Engineer: The target is a bacterial cupin type-2 domain-containing protein: MHYQHLAMFGAVALMAASALAQSSGLTRTLVGRADVSVPGREAVVARVEVAPGAYAGRHTHPGDEISYVMEGEAQLLIDGQSPRTVKAGESFVVPAGVVHDAHNSGSTATRVLGVYVVEKGKPLASPAP

The starting design is a 63-residue minibinder: MLTLEQVFDEEFFIKLLKELFEEGKLNPIFMQDYLENMIYLKKDGTEEEKEEFLKIINAVANR

Predicted complex (target, then binder):
């Protein structure tokens, strides 16, 4: 059955990619996933850690991101907006399809709880130039 | 220049990602995202979306 082989193959590749990301000091950990009242969408919740000096990397989501900074601080870089510093206790929104990045210019890890209200079945994130 | 056929061949694409990582051309946090995007686009992507992905991969490969 192609489906079972693809799922097993994909899971192994995904585990290897996650280990490489953790060794670089950058992690994204799935915390939860739930249906929302908007047809065709779901809420994905992830814990994101950005090591000192690191960038999250330029990317998009297929839906709005509503995030809360749990610890540390970061420079939030949303295309079309001025850079904004976000700190522990603050929240921010990234609109669907808008390219953004985050830079931890501080000396401690930055930890963010990301909430993504996204199209079901699409990849949570898409790298951008 | 890489082609659509190459990029959307899963075995070739996985080898390509490893090669780009080893060459320092690939942000490792996005290894999983690149793979998930290729798989999704192969199954459900429009030709325009596939061409855009191809442009991104070629840009990464030519860094």
């Amino acid at each position: 059955m192609h489906y079972q082989h693809l799922a097993m193959f994909g899971a192994v590749a995904l585990m290897a990619a996650s280990a490489l990301a953790q060794s670089s000091g950058l992690t994204r950990t799935l915390v939860g996933r739930a249906d929302v009242s908007v047809p065709g969408r779901e809420a994905v919740v992830a814990r994101v850690e950005v090591a000192p000096g690191a960038y999250a990397g330029r990317h998009t989501h297929p839906g709005d991101e509503i995030s809360y900074v749990m610890e540390g601080e970061a420079q939030l870089l949303i295309d079309g907006q001025s850079p904004r510093t976000v700190k522990a206790g603050e929240s921010f929104v990234v609109p669907a399809g808008v390219v953004h990045d985050a830079h931890n210019s501080g000396s401690t890890a930055t930890r963010v709880l990301g909430v993504y209200v996204v199209e079901k079945g699409k990849p949570l994130a898409s790298p951008a130039p | 220049m890489l082609t659509l056929e190459q990029v959307f061949d899963e075995e070739f694409f996985i080898k390509l990602l490893k090669e780009l990582f080893e060459e320092g051309k690939l942000n490792p946090i996005f290894m999983q995202d690149y793979l998930e995007n290729m798989i999704y686009l192969k199954k459900d992507g429009t030709e325009e979306e596939k061409e855009e992905f191809l442009k991104i991969i070629n840009a990464v490969a030519n860094r």

Where does it sit?

Analyst: Mostly its third helix meets the target's N-terminal helical stretch, the strand carrying Leu26 and Arg28, the loop around Gly57 and the proline-rich tail from Gly121 to Pro129. All structures and outcomes here are in silico predictions, with binding judged from a model's interface score rather than measured.

Engineer: Each trial mutates the parent, the best binder so far. What does Glu36→Lys do, in helix 3?

Analyst: Predicted binding is far weaker. Glu36 rests against target Leu14, and with lysine no reliable pose emerges. The charge reversal may be unwelcome, but that nonpolar contact doesn't explain it.

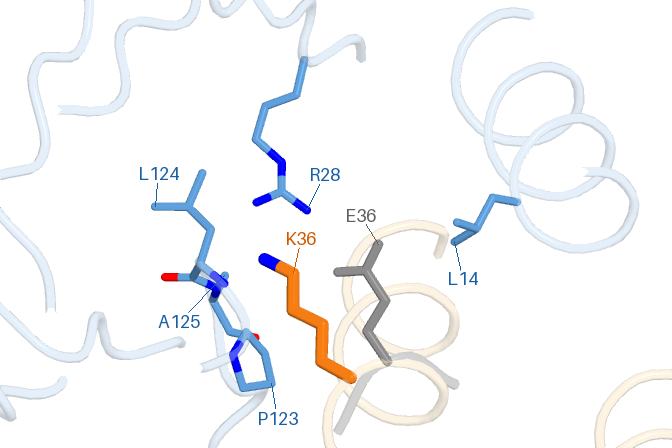
Glu36→Lys overlaid on the parent's pose near target Leu14 and Pro123, with the old side chain gray, the new one orange and target residues blue. Dashes in these pictures mark polar contacts in a single prediction; the text goes by what most predictions agree on, which may be fewer bonds.

Engineer: And Ile29→Phe/Ile56→Ser, in helices 3 and 4?

Analyst: The pair ranks better and becomes the parent. Ile29 lies against target Leu26, whereas the phenyl ring extends along Leu26, Thr27 and Arg28. Ser56 only grazes target Pro129, where isoleucine makes firm contact. The ring's wider coverage plausibly drives the gain, though the mutations aren't separated.

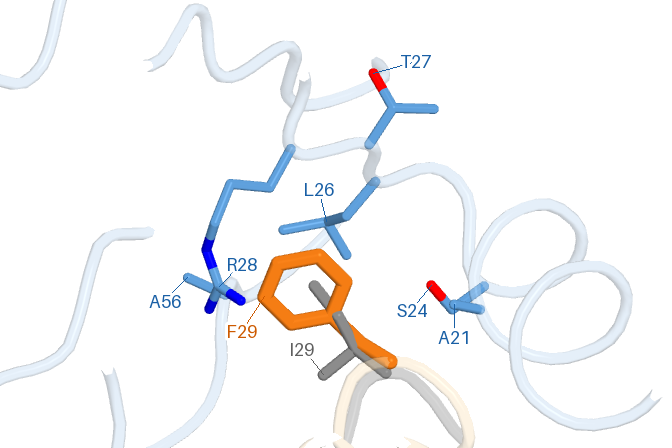
Ile29→Phe beside target Leu26, Thr27 and Arg28.

Engineer: What about Phe30→Tyr/Ser56→Ala?

Analyst: It is predicted to diminish binding sharply. Tyr30 adds hydrogen bonds to target His59 and the backbone of Ala56 and Gly57, while the binder's Ala56 settles against the tail. However, binder positions 30 and 33 both lose their hold on target Pro127. New hydrogen bonds may not repay lost packing.

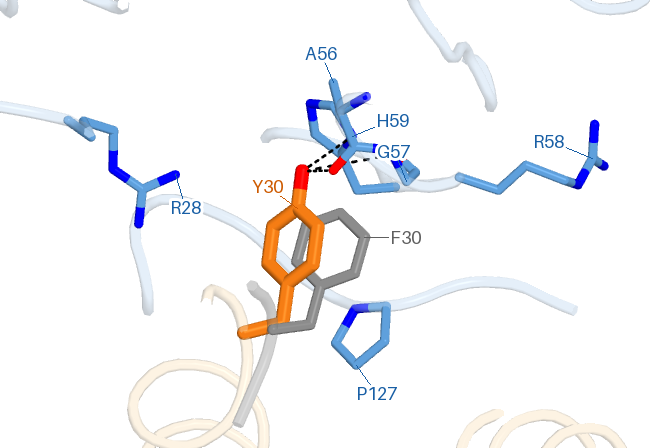
Phe30→Tyr with target Ala56, Gly57, His59 and Pro127.

Engineer: How does Glu49→Gln/Ser56→Ala fare, both in helix 4?

Analyst: It ranks far worse, with no dependable pose. In the parent, Glu49 merely brushes target Lys122, and Ser56 the tail prolines. Removing a negative charge near lysine could matter, and Ser56→Ala is shared with the previous trial, but neither is isolated.

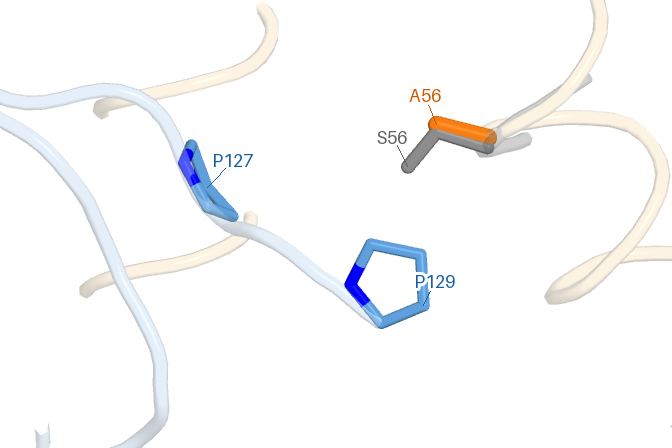
Ser56→Ala overlaid on the parent's pose near target Pro127 and Pro129.

Engineer: Take Phe29→Leu/Met31→Phe/Tyr40→Met, all in helix 3.

Analyst: That is predicted to be strongly deleterious, and the placement becomes uncertain. It takes one ring off the target's Leu26–Arg28 strand and another off Gly121–Pro123, while replacing a flexible methionine against target Ala17 and Leu20 with a bulky ring. Any of these could spoil the fit.

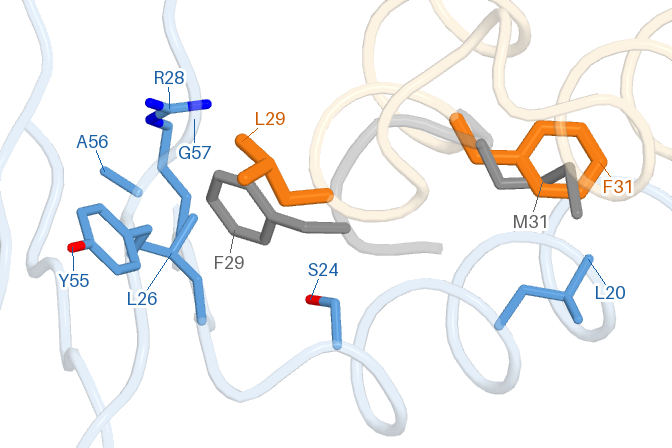
Phe29→Leu and Met31→Phe near target Leu20, Leu26 and Arg28.

Engineer: What comes of Phe21→His/Phe30→Ala/Gln32→Glu?

Analyst: Predicted binding is stronger, and all three carry forward. Gln32 only skims target Ala17 and Ser18. Glu32 lies against both, hydrogen-bonds to Ser18's side chain and backbone, and forms a salt bridge with target Arg28.

His21, in helix 2, keeps the contact with target Leu20. Ala30 gives up the ring's contacts around target Gly57, and binder Asn27 gains a hydrogen bond to target Tyr55's backbone. Charge pairing is an attractive explanation, but the credit belongs to the set.

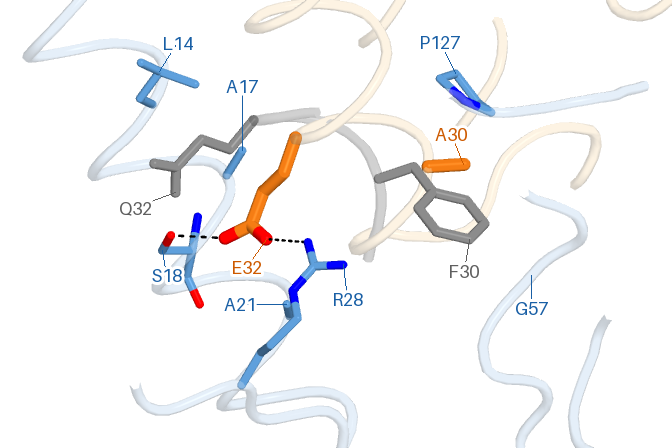
Phe30→Ala and Gln32→Glu with target Ser18, Arg28, Gly57 and Pro127.

Engineer: And Pro28→Gly, at the start of helix 3?

Analyst: This is predicted to boost binding, so it joins the parent. Proline sits against target Leu20 and Ala21, while glycine makes only light contact there. Binder Asn27 now reaches target Leu26, although His21 leaves target Leu20. Removing the rigid ring perhaps lets neighbouring residues seat better.

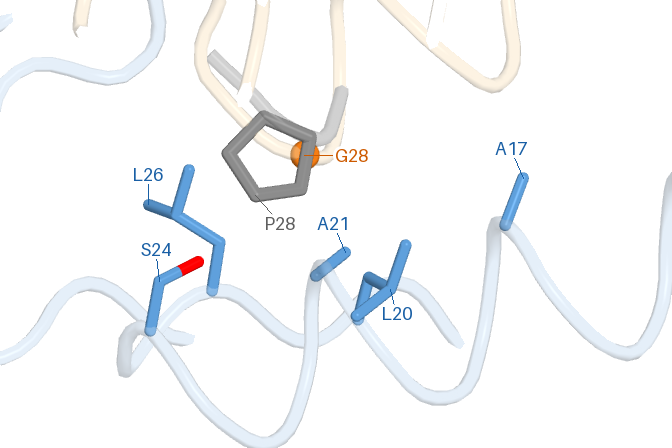
Pro28→Gly beside target Leu20, Ala21 and Leu26.

Engineer: What happens with Asn27→Val/Tyr34→Val/Ile39→Tyr?

Analyst: It is inferior by the score. Val27, in the loop before helix 3, touches target Tyr55 and Gly57 but lacks asparagine's hydrogen bonds to the backbone of target Tyr55 and Ala56. Val34 hardly reaches target Pro127, and Tyr39 loses isoleucine's contacts with target Gly10 and Leu14. The binder shifts, pulling its Phe29 off target Leu26, so the cost may be widely spread.

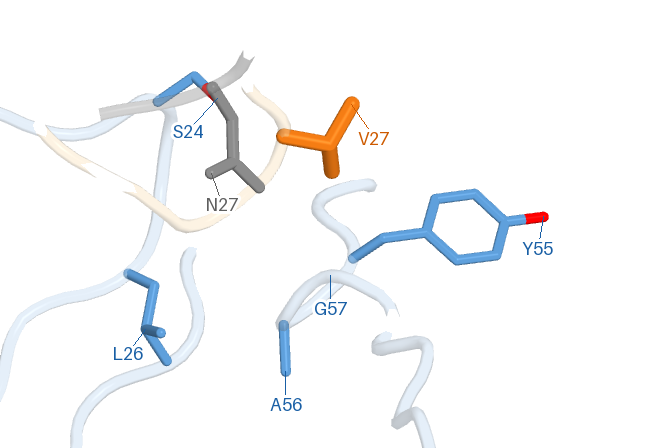
Asn27→Val near target Leu26, Tyr55 and Gly57.

Engineer: How about Phe29→Met?

Analyst: Predicted binding is much weaker. The parent's ring nestles among target Ala21, Leu26, Thr27, Arg28, Val48 and Ala56. Methionine instead meets target His59 and Pro127 in a shifted pose, and binder Ile14 leaves the target's helix. This single mutation suggests that a broad, rigid ring anchors the binder better than a flexible chain of similar hydrophobicity.

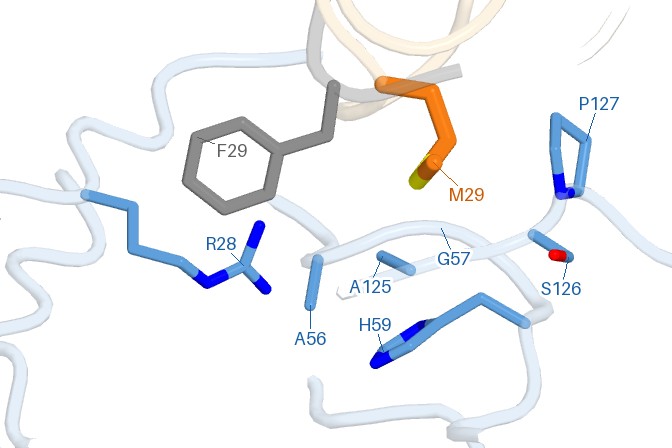
Phe29→Met with target Arg28, Ala56, His59 and Pro127.

Engineer: What about Glu10→Asp/His21→Asn, in helix 2?

Analyst: The variant ranks far worse and adopts a different pose. The shorter Asp10 loses glutamate's contact with target Phe9. His21 just grazes target Ser24, whereas Asn21 hydrogen-bonds to target Gln22. That bond belongs to another arrangement, so it says little about the parent's fit.

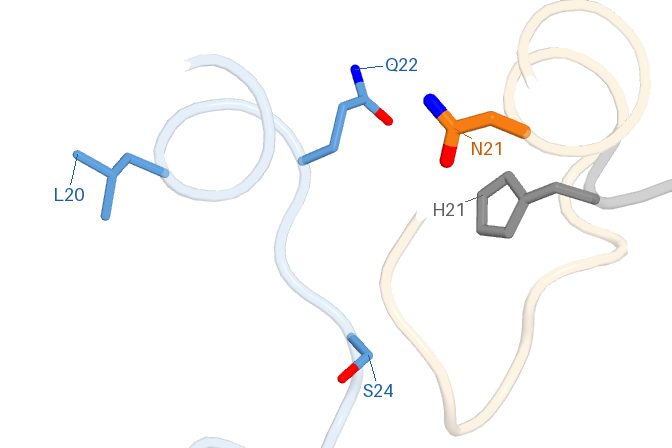
His21→Asn near target Leu20, Gln22 and Ser24.

Engineer: And Tyr34→Arg?

Analyst: It is predicted to be highly deleterious, leaving no trustworthy pose. Tyr34 lies against target Pro127, and aromatic faces pair well with proline rings. Arginine probably matches that surface poorly, and the small valine tried earlier scarcely reaches it.

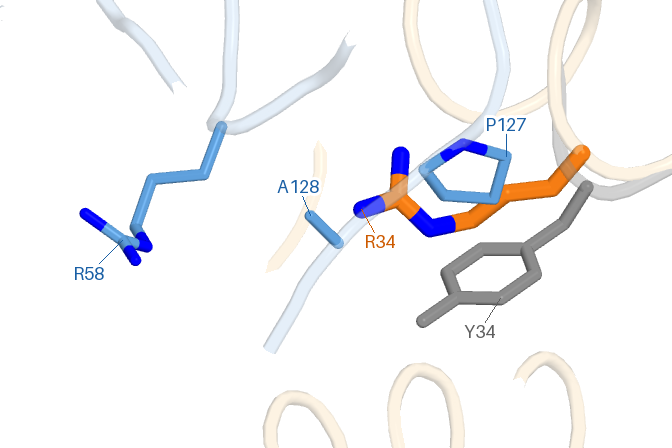
Tyr34→Arg beside target Arg58, Pro127 and Ala128.

Engineer: What does Glu10→His/Phe29→Met/Glu36→Lys give?

Analyst: Much weaker predicted binding. His10 loses target Phe9, and Lys36 loosens glutamate's contact with target Pro123. Met29 stays on the target strand this time but misses Ala21, Val48 and Ala56. The salt bridge from binder Glu32 to target Arg28 also disappears. Phe29→Met and Glu36→Lys each rank far worse alone, so histidine's effect is unclear.

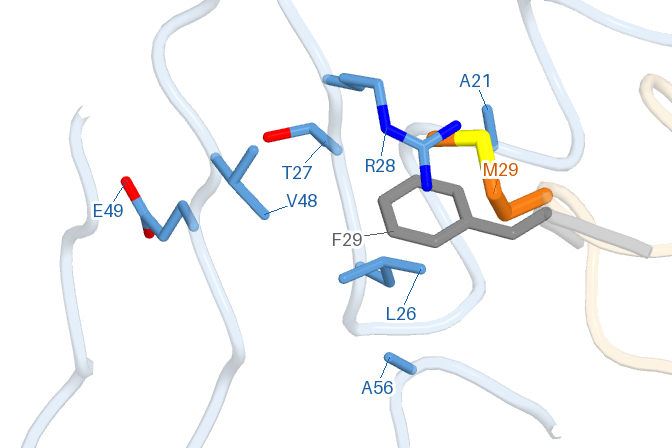
Phe29→Met among target Ala21, Leu26, Arg28 and Val48.

Engineer: What about Val60→Arg, in helix 4?

Analyst: That is predicted to be about neutral, so the parent keeps valine. Val60 has no lasting contact, while arginine hydrogen-bonds to the backbone of target Ala128. Binder Ile39 meanwhile loses target Gly10. An exposed hydrogen bond at the rim competes with water and may add little.

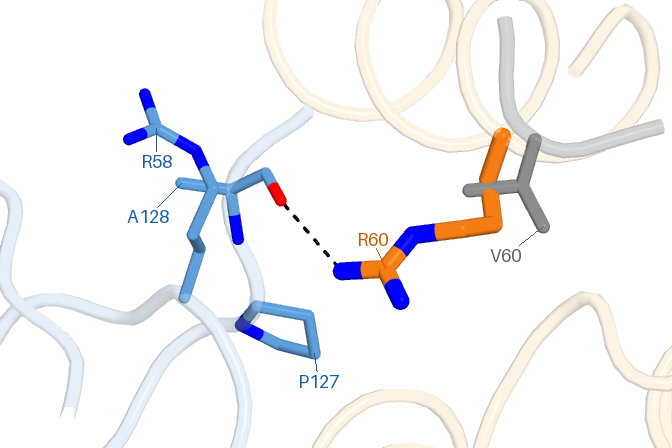
Val60→Arg near target Pro127 and Ala128.

Engineer: How does Asn27→His/Ala30→Phe/Asp33→Trp compare?

Analyst: It is far inferior by the score, with no convincing placement. Tryptophan cannot make Asp33's salt bridge to target Arg28, and histidine replaces the asparagine bonded to the target's Tyr55–Ala56 backbone. Phenylalanine at 30 is accommodated in earlier parents, but together these larger side chains may crowd the interface.

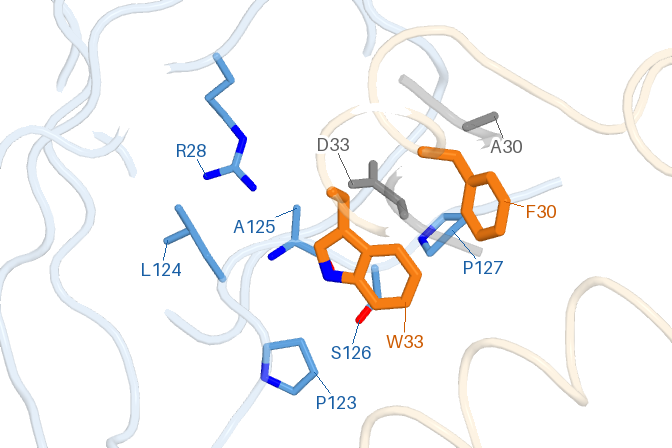
Asp33→Trp and Ala30→Phe near target Arg28, Ala125 and Pro127.

Engineer: And Gly28→Pro/Phe29→Ile/Glu32→Gln?

Analyst: Restoring these starting residues is predicted to diminish binding greatly, and no credible pose remains. The variant reverses the favorable glycine mutation, removes the ring from the pocket by target Leu26, and neutralizes a partner of target Arg28. Their separate costs can't be read here.

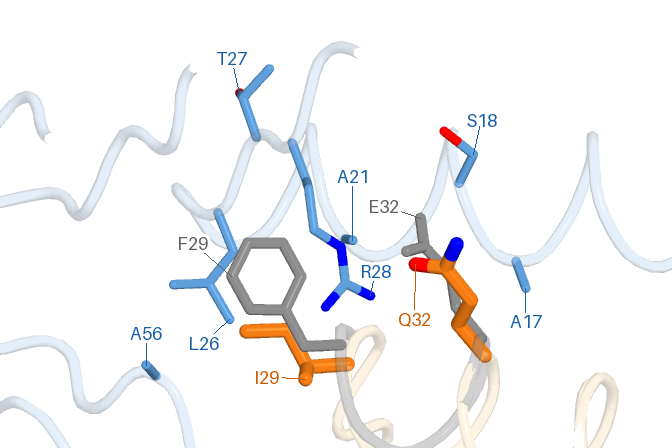
Glu32→Gln and Phe29→Ile overlaid on the parent's pose near target Ser18, Leu26 and Arg28.

Engineer: What does Asn27→Gly do?

Analyst: It ranks about level, and asparagine stays. Its contact with target Leu26 and its hydrogen bonds go, as do binder Glu32's bonds to target Ser18. In exchange, binder Phe29 forms a backbone-to-backbone hydrogen bond with target Ala56, and Met31 meets target Ala17. The interface seems able to compensate, so asparagine looks dispensable.

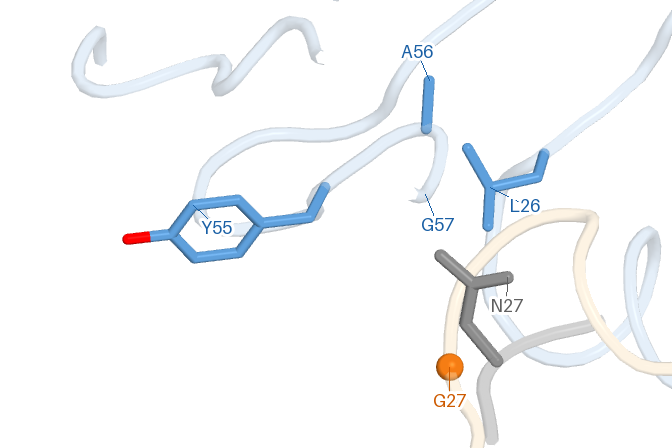
Asn27→Gly beside target Leu26, Tyr55 and Ala56.

Engineer: Consider Glu10→Pro/Ala30→Ile/Arg63→Lys.

Analyst: This ranks much worse. Pro10 loses target Phe9, Ile30 trades a faint contact with target Pro127 for one with Ala56, and the terminal Lys63 loses arginine's light touch on the tail. The pose shifts, taking binder Ile14 off target Phe9 and Ala13. Proline might disturb helix 2, or branched isoleucine fit poorly, but neither is tested alone.

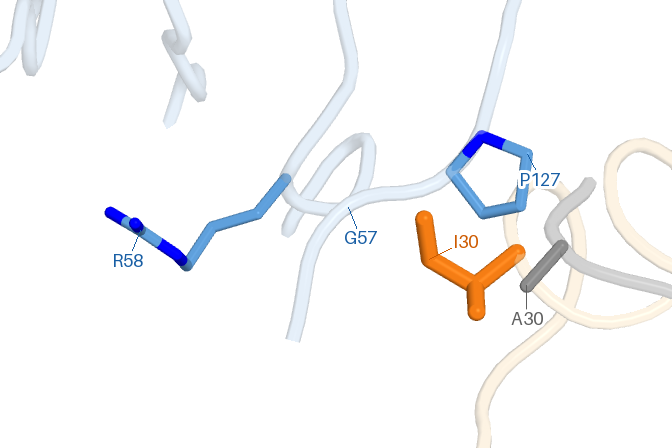
Ala30→Ile near target Gly57, Arg58 and Pro127.

Engineer: And Glu32→Gln/Leu35→Phe?

Analyst: Predicted binding is far weaker, and the binder shifts. Gln32 still lies against target Ala17 and Ser18 but loses the hydrogen bonds and the salt bridge to target Arg28. Leu35 touches target Ala13 and Leu14, whereas phenylalanine keeps only Ala13. Lost charge pairing and excess bulk could both contribute.

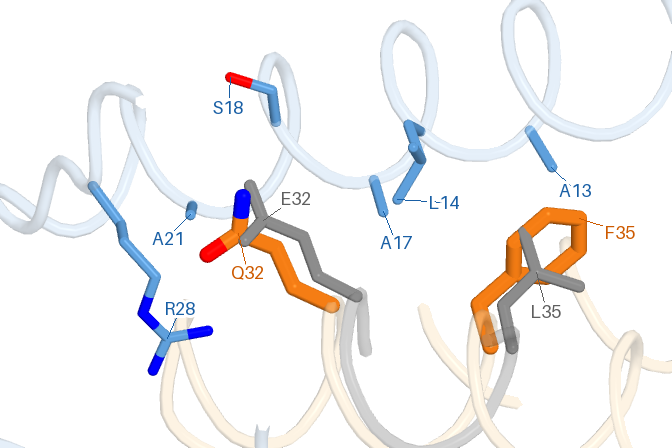
Glu32→Gln and Leu35→Phe with target Ala13, Leu14, Ser18 and Arg28.

Engineer: Which design is best overall?

Analyst: The parent established by Pro28→Gly. It carries Phe21→His/Pro28→Gly/Ile29→Phe/Phe30→Ala/Gln32→Glu/Ile56→Ser, ranks far better than the start and has a confidently predicted interface.

Its sequence is: MLTLEQVFDEEFFIKLLKELHEEGKLNGFAMEDYLENMIYLKKDGTEEEKEEFLKSINAVANR

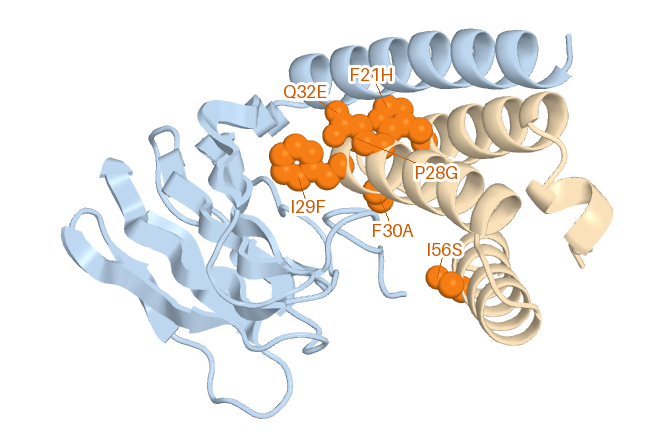
The final complex, with the target pale blue, the binder pale orange and side chains that differ from the start as orange spheres.

Engineer: So what does this target want from a binder?

Analyst: The predictions favor an interface carried by helix 3, with aromatic rings at 29, in the pocket around target Leu26 and Val48, and at 34, against target Pro127. They favor acidic residues at 32 and 33 facing target Arg28, though neither is tested alone. Glycine beats proline at 28, and alanine suffices at 30.

Around that core, the best design lays Ile14, Leu35 and Ile39 against the target's N-terminal helix. Its Glu36, Asn37 and Tyr40 meet the tail at target Pro123, with Asn37 hydrogen-bonding to target Ala125 and Ser126. Position 27 tolerates glycine, and 60 tolerates arginine.

The clearest things to avoid are methionine at 29, arginine at 34 and lysine at 36. Extra hydrogen bonds alone are a poor guide: the predictions favor keeping the rings seated and target Arg28 paired.